The target is an Hpt (histidine phosphotransfer) domain protein from Phycisphaeraceae. Its site spans several helices and mixes a nonpolar patch with charged and polar side chains. The binder is an antibody Fv.

Target: MSQVPEPLLSEFADDPDMRELVEMFVEELPGRVSSIEAALAEGLLEDLARLSHQLKGAAGGYGFMPITDAAREVEALAKSGAELDALRGEVDALLGLCRRAQA

Starting Fv: VH: QVQLVQSGAEVAKPGTSVKLSCKASGYTFTGYAIQWVKQRPGQGLEWIGTIFLIYDKTGYAQKFQGKATLTADKSSKTVYMHLSSLASEDSAVYYCARYSYYDFRIMDYWGQGTSVTVSS VL: DIVMTQSHLSMSTSLGDPVSITCKASQDVEFDLAWYQQKPGQSPRRLIYSAASRDIGVPDRFTGSGAGTDFTFTISSVQAEDLAVYYCQQYDGLALTFGGGTKLEIK

Predicted starting complex, target first:
């Protein structure tokens, strides 16, 4: 039971002006997840930092602060040239949050 | 499909004003900002200002404070730019463009431009 | 305001050759950098955002790179339809600012 992750909802889930935009962001997340996975697998740290920077901004704007916080950590590690194992751990945490996101 | 359709060319006398329009279609109007950009003949692009429709806020480049005023009519999905105290340096093509920092739609769709000629 | 500098006002090239256009920001803009193409008589078209992300439908020969203050836009093999003015633009600060533009011409 404690191993089944809860859905992650937007801060703006009940805002009618934001509903369509939140839905669009969530629909785009699988593509962002795939791009981040590819960048990590290829060891492309500048791309990983850039993609994480994009996700940090977008997630915050659409009310997913846990994703923003995780993306900030990935960006920082990628910029610093952290070891792949540490970076993989933070990327896995970020992607886990992304897969839980719901509109 | 996303479209930004701008009003027709303007010829104006120095010291007068002009109001340009930019009508949006094909997307959720209030979900994006509209930016305005100036381009004098043979010259580069200058950002004038942004109107944020969801927050009813505007921001202007310092150079255009007091020169340009952005407003919107949400019912007609139209943004307006008023240019005051026209002078020869205001002769330019003016573009509107769609903007959203959050999903990286920075000026992803542009209007066709409106030519303003200030006769002197 | 953040000043964006494109050091070359124009560049001459031959069809098929690579070309690179540079852009320098007066302060750190992270990855918040876009590149626009403007052909004569047309509206600008965004090609690159976030320093290196290509817009949908933009050919692979167009690439962007860089972060912070130093950015490069590259066309790997120039084609006739690439003759245009190219502008960089930062969107990190409160005011959005463009570089002065670099005109690509055939030699």
């Amino acid at each position: 039971m404690s191993q089944v992750p809860e859905p992650l909802l937007s801060e703006f889930a009940d805002d009618p002006d934001m509903r369509e935009l939140v839905e669009m962001f969530v629909e785009e997340l699988p593509g962002r997840v795939s791009s981040i996975e590819a960048a990590l697998a290829e060891g492309l740290l500048e791309d990983l930092a850039r993609l994480s920077h994009q996700l940090k901004g977008a997630a915050g704007g659409y009310g997913f602060m846990p994703i923003t916080d995780a993306a900030r950590e990935v960006e920082a590690l990628a910029k610093s040239g952290a070891e792949l194992d540490a970076l993989r751990g933070e990327v896995d945490a970020l992607l886990g949050l992304c897969r839980r996101a719901q509109a | 499909q996303v479209q930004l359709v701008q009003s027709g060319a303007e010829v104006a006398k120095p010291g007068t004003s002009v109001k340009l329009s930019c009508k949006a279609s094909g997307y959720t109007f209030t979900g994006y900002a509209i930016q305005w950009v100036k381009q004098r003949p043979g010259q580069g692009l200058e950002w004038i200002g942004t109107i944020f429709l969801i927050y009813d806020k505007t921001g202007y480049a310092q150079k255009f404070q007091g020169k340009a005023t952005l407003t919107a009519d949400k019912s007609s999905k139209t943004v307006y730019m008023h240019l005051s105290s026209l002078a020869s340096e205001d002769s330019a093509v003016y573009y509107c463009a769609r903007y959203s920092y959050y999903d990286f739609r920075i000026m992803d769709y542009w209007g066709q431009g409106t030519s303003v000629t200030v006769s002197s | 305001d953040i000043v964006m500098t494109q050091s070359h006002l124009s560049m001459s090239t031959s069809l098929g050759d690579p070309v690179s256009i540079t852009c320098k920001a007066s302060q750190d803009v992270e990855f918040d950098l876009a590149w626009y193409q403007q052909k004569p008589g047309q509206s600008p078209r965004r090609l690159i955002y976030s320093a290196a992300s290509r817009d949908i439908g933009v050919p692979d020969r167009f690439t962007g790179s860089g972060a912070g203050t130093d950015f490069t836009f590259t066309i790997s093999s120039v084609q006739a339809e690439d003759l245009a003015v190219y502008y960089c633009q930062q969107y990190d600060g409160l005011a959005l600012t463009f570089g002065g533009g670099t005109k690509l011409e055939i030699k």

All structures and binding effects here are a model's predictions, plausible but never measured. Numbering runs sequentially along each chain, with no antibody scheme applied. Binder residues carry VH or VL, and unprefixed residues are the target's. Initially, VH covers D17, M18, E28, G61 and Y62, while VL faces R50, H53 and Q54.

Round 1 tests VH Y102→R and VL D32→P, and the variant is far less likely to bind, by the model. In the parent sequence, the CDR-H3 tyrosine lies against G61 and Y62, and the CDR-L1 aspartate hydrogen-bonds to H53. Arginine may suit that uncharged surface poorly, and proline cannot make the side-chain bond, but no reliable complex emerges to check either idea.

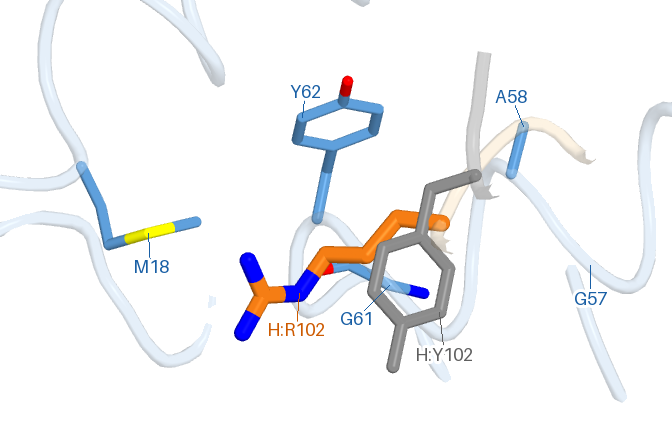
VH Y102→R near G61 and Y62, with the old side chain gray, the new one orange and target residues blue. These views use one predicted model apiece and draw its polar contacts as dashes; only those that persist from model to model count as bonds in the text.

Round 2 makes VH T28→V and VH Y32→F in CDR-H1, which together are predicted to boost binding. Valine trades a hydrogen bond to E20 for simple contact. Phenylalanine settles against L21, which tyrosine only grazed, plausibly a better nonpolar match. Elsewhere, VH D103 gains a salt bridge with R32 and VH F104 leaves Q54. Both changes enter the parent sequence.

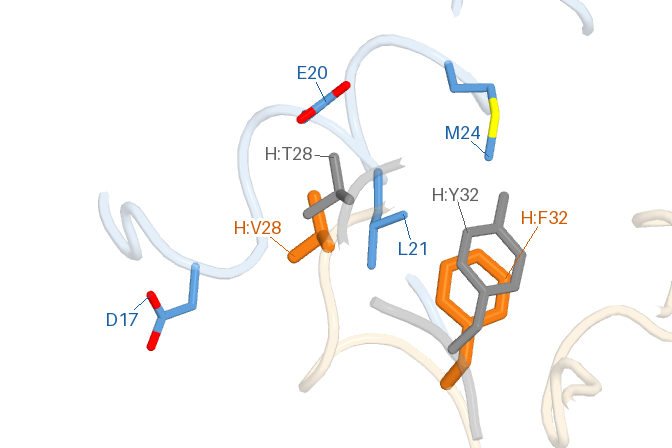
VH T28→V and VH Y32→F beside E20, L21 and M24.

With VH R105→Y and VL S50→K, round 3 ranks far lower. The CDR-H3 arginine rested against R32 despite their like charges, and the CDR-L2 serine hydrogen-bonded to Q54. Lysine could crowd that spot and repel nearby R50, although the variant's placement is too uncertain to tell.

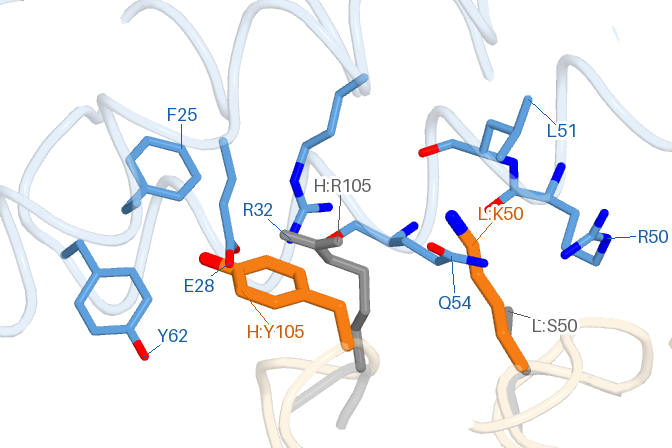
VH R105→Y and VL S50→K near R32, R50 and Q54, with the variant laid onto the earlier pose.

Round 4 pairs VH G31→F with VL F31→N and is predicted to bind far worse. The CDR-L1 phenylalanine covered E46, A49, R50, H53 and K79, a surface that small, polar asparagine probably cannot span. The new VH ring adds bulk where glycine skimmed L21. The model finds no dependable arrangement for the pair.

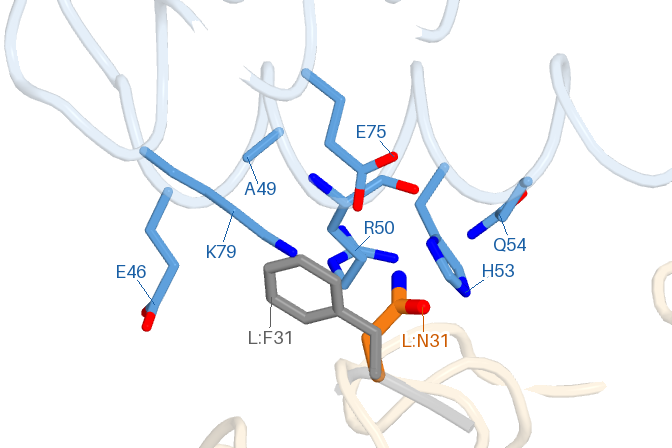
VL F31→N near A49, R50 and H53, with the variant laid onto the earlier pose.

Round 5 introduces VH V28→K and VL E30→S, and it ranks higher. Lysine keeps the contact with E20 and reaches D17, placing positive charge by an acidic patch. Serine gives up glutamate's salt bridge with K79, but removes a like charge beside E75 and hydrogen-bonds to H53. Better charge matching may underlie the joint gain, and both changes are kept.

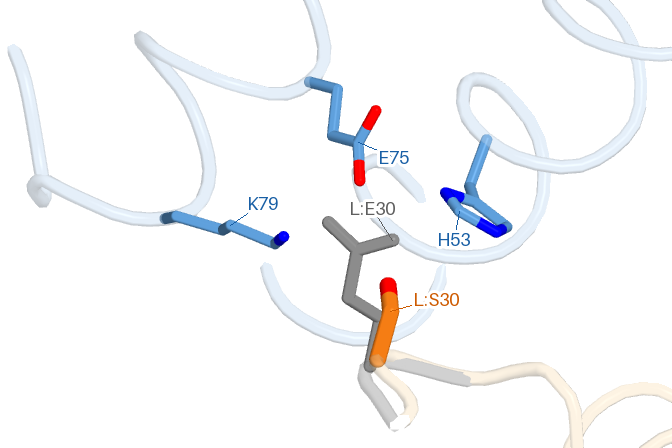
VL E30→S beside H53, E75 and K79.

In round 6, VH G31→L and VH K57→E are predicted to diminish binding. Leucine meets M18 and L21, while VH position 57, in CDR-H2, makes no lasting target contact with either side chain. VH D103 loses touch with A58, and VH R105 meets E28. These contacts do not clearly explain the decline.

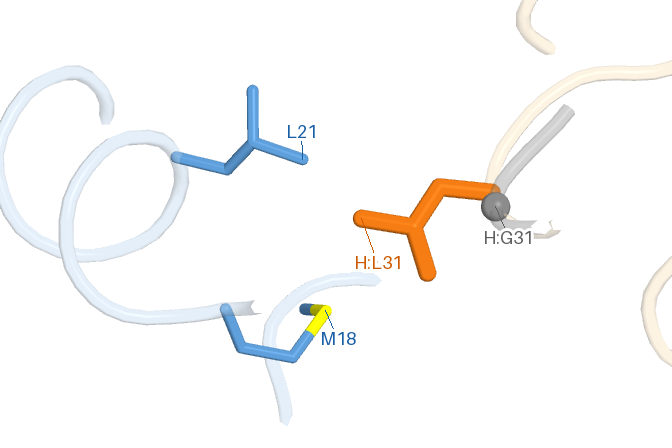
VH G31→L near M18 and L21, with the old binder laid onto the new pose.

Round 7 combines VH G31→L with VH Y102→L and ranks worse. VH L31 again contacts L21. VH L102 stays against G61 but lacks the tyrosine's backbone hydrogen bond with A58, which suggests a shifted loop. VH D103 also moves from A58 to Y62, and VH K28 leaves E20.

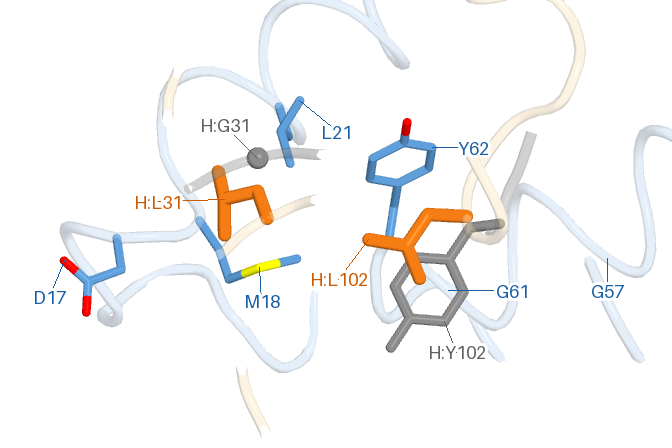
VH G31→L and VH Y102→L near L21, G61 and Y62.

The changes in round 8, VH D103→L and VL D32→T, make binding far less likely, by the model. Leucine finds nonpolar partners in M24, F25 and Y62 but forfeits the salt bridge to R32. Threonine only brushes H53, where aspartate hydrogen-bonded, and the backbone bond from VH Y102 to A58 is lost. The new hydrophobic contact apparently fails to repay the polar losses.

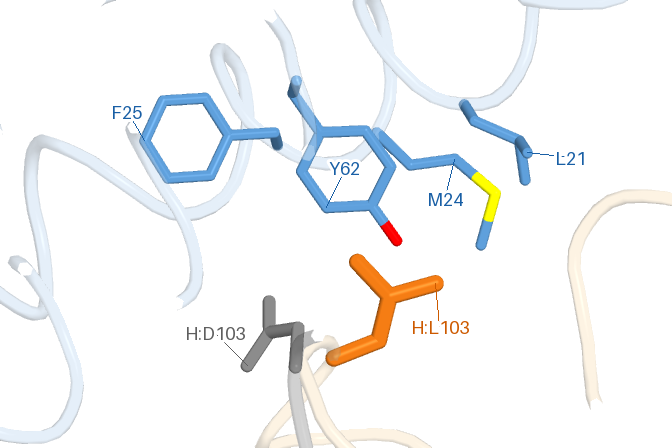
VH D103→L near M24, F25 and Y62, with the old binder laid onto the new pose.

Round 9 carries VH I54→N and VL D32→L, and ranks far worse. The CDR-H2 isoleucine lay against D17 and M18, and asparagine offers less nonpolar surface. Leucine cannot reproduce the aspartate's hydrogen bond to H53. Either loss could matter, as the model cannot place this variant with confidence.

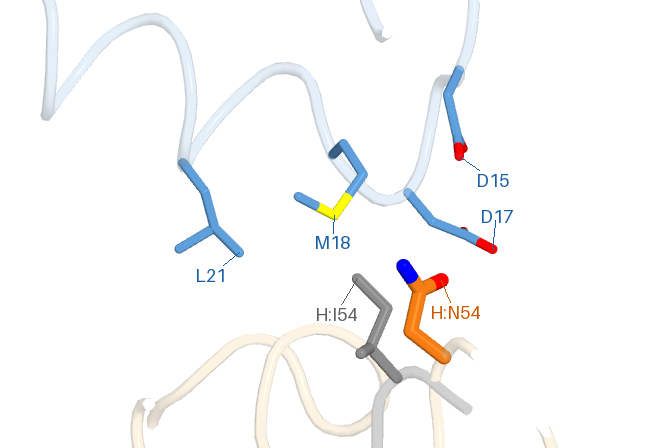
VH I54→N near D17, M18 and L21.

For round 10 the changes are VH G31→L and VL S53→D, and the variant is predicted to bind better. Leucine rests on L21. In CDR-L2, aspartate turns serine's hydrogen bond with R50 into a salt bridge and retains the bond to Q54. VH D103 also gains a hydrogen bond to Y62. Leucine's mixed results hint that its partner change matters, though neither is tested alone. Both join the parent sequence.

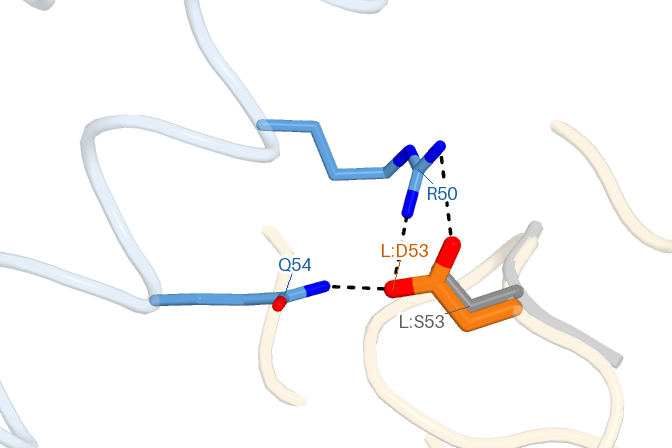
VL S53→D beside R50 and Q54.

Round 11 tries VH L31→V and VL S30→M, and it ranks much lower. Valine still touches L21. Methionine lies against H53 without serine's hydrogen bond, and VL S50 loses its bond to Q54. A weakened polar network is one possible cause.

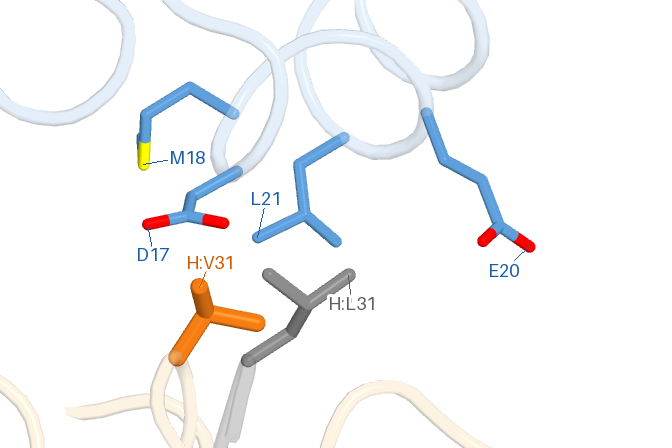
VH L31→V near M18 and L21.

VH Y102→L and VH R105→K, in round 12, are predicted to diminish binding. Leucine keeps contact with G61 and Y62, but the backbone bond to A58 disappears again. Lysine only grazes E28, R32 and Q54, and VH D103 loses its hydrogen bond to Y62. CDR-H3 seems less firmly seated.

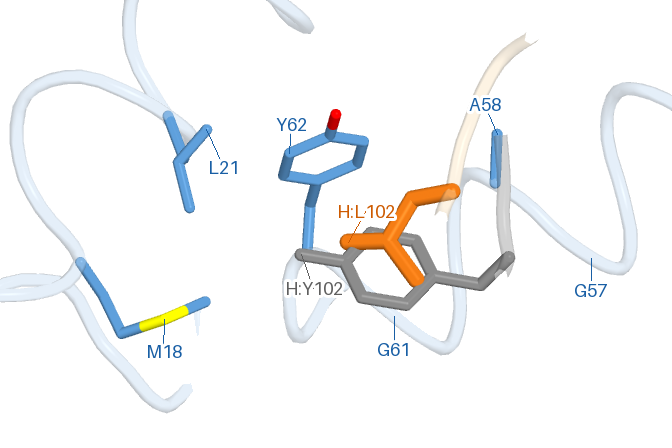
VH Y102→L near A58, G61 and Y62.

Round 13 makes the single change VH S100→L, which ranks better. Serine had no steady target partner, whereas leucine reaches from CDR-H3 to the ring of Y62. VH K28 also forms a salt bridge with D17. The gain belongs to this change, probably through added nonpolar contact, and it passes into the parent sequence.

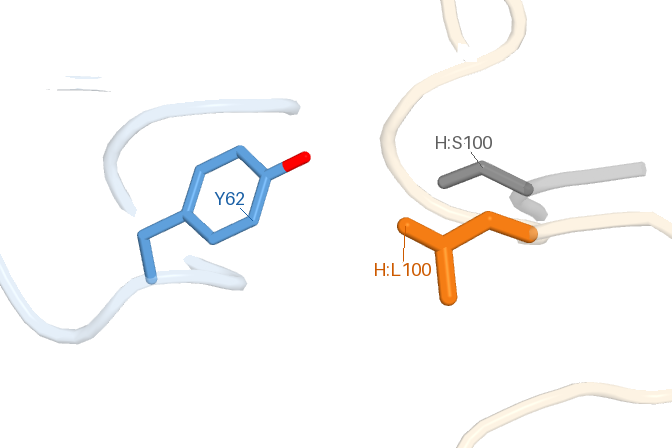
VH S100→L beside Y62.

Round 14 applies VH L100→I and VL F31→Y, and is predicted to bind much worse. Isoleucine, branched nearer the backbone, scarcely reaches Y62, and the VH K28 bridge to D17 is lost. Tyrosine touches the same residues as phenylalanine, so the contacts reveal no cost for its hydroxyl. Side-chain shape may matter here, but the changes cannot be separated.

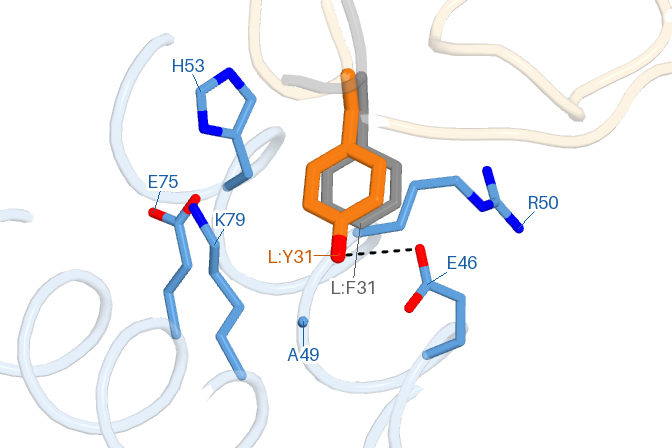
VL F31→Y near E46, A49, R50 and H53.

Round 15, with VH Y102→Q and VL F31→H, ranks far lower and yields no trustworthy complex. Smaller, more polar side chains replace the rings that lay over G61 and Y62 and over A49, R50 and H53, presumably weakening these contacts.

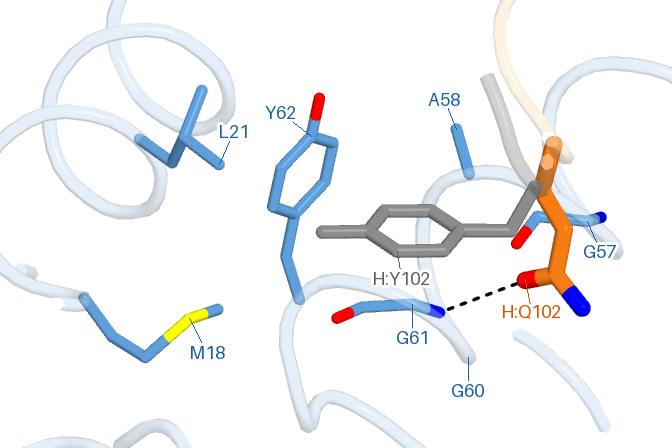
VH Y102→Q near A58, G61 and Y62.

The best design is that of round 13, which ranks far above the start and has a confidently predicted interface. It carries VH T28→K, VH G31→L, VH Y32→F, VH S100→L, VL E30→S and VL S53→D.

Final Fv: VH: QVQLVQSGAEVAKPGTSVKLSCKASGYKFTLFAIQWVKQRPGQGLEWIGTIFLIYDKTGYAQKFQGKATLTADKSSKTVYMHLSSLASEDSAVYYCARYLYYDFRIMDYWGQGTSVTVSS VL: DIVMTQSHLSMSTSLGDPVSITCKASQDVSFDLAWYQQKPGQSPRRLIYSAADRDIGVPDRFTGSGAGTDFTFTISSVQAEDLAVYYCQQYDGLALTFGGGTKLEIK

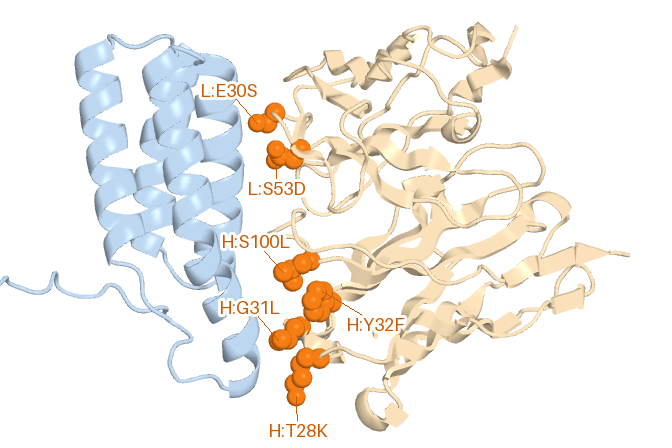
The final complex, with the target pale blue, the binder pale orange and side chains that differ from the start as orange spheres.

For this target, the predictions favor nonpolar contact flanked by matched charges. VH L100 and VH Y102 cover Y62, VH L31 meets L21, and VL F31 spreads over A49, R50 and H53. Among the charges, VH K28 pairs with D17, VH D103 with R32, VH R105 with E28, and VL D53 with R50. H53 is best served by the short hydrogen-bonding side chains of VL S30 and VL D32.

The predictions argue against replacing VH Y102, VL F31 or VL D32, since every variant that does so ranks lower. They also discourage trading polar bonds for hydrophobic bulk, or assuming that similar side chains are interchangeable. These cautions rest on paired changes, and only VH S100→L has an individually established predicted effect.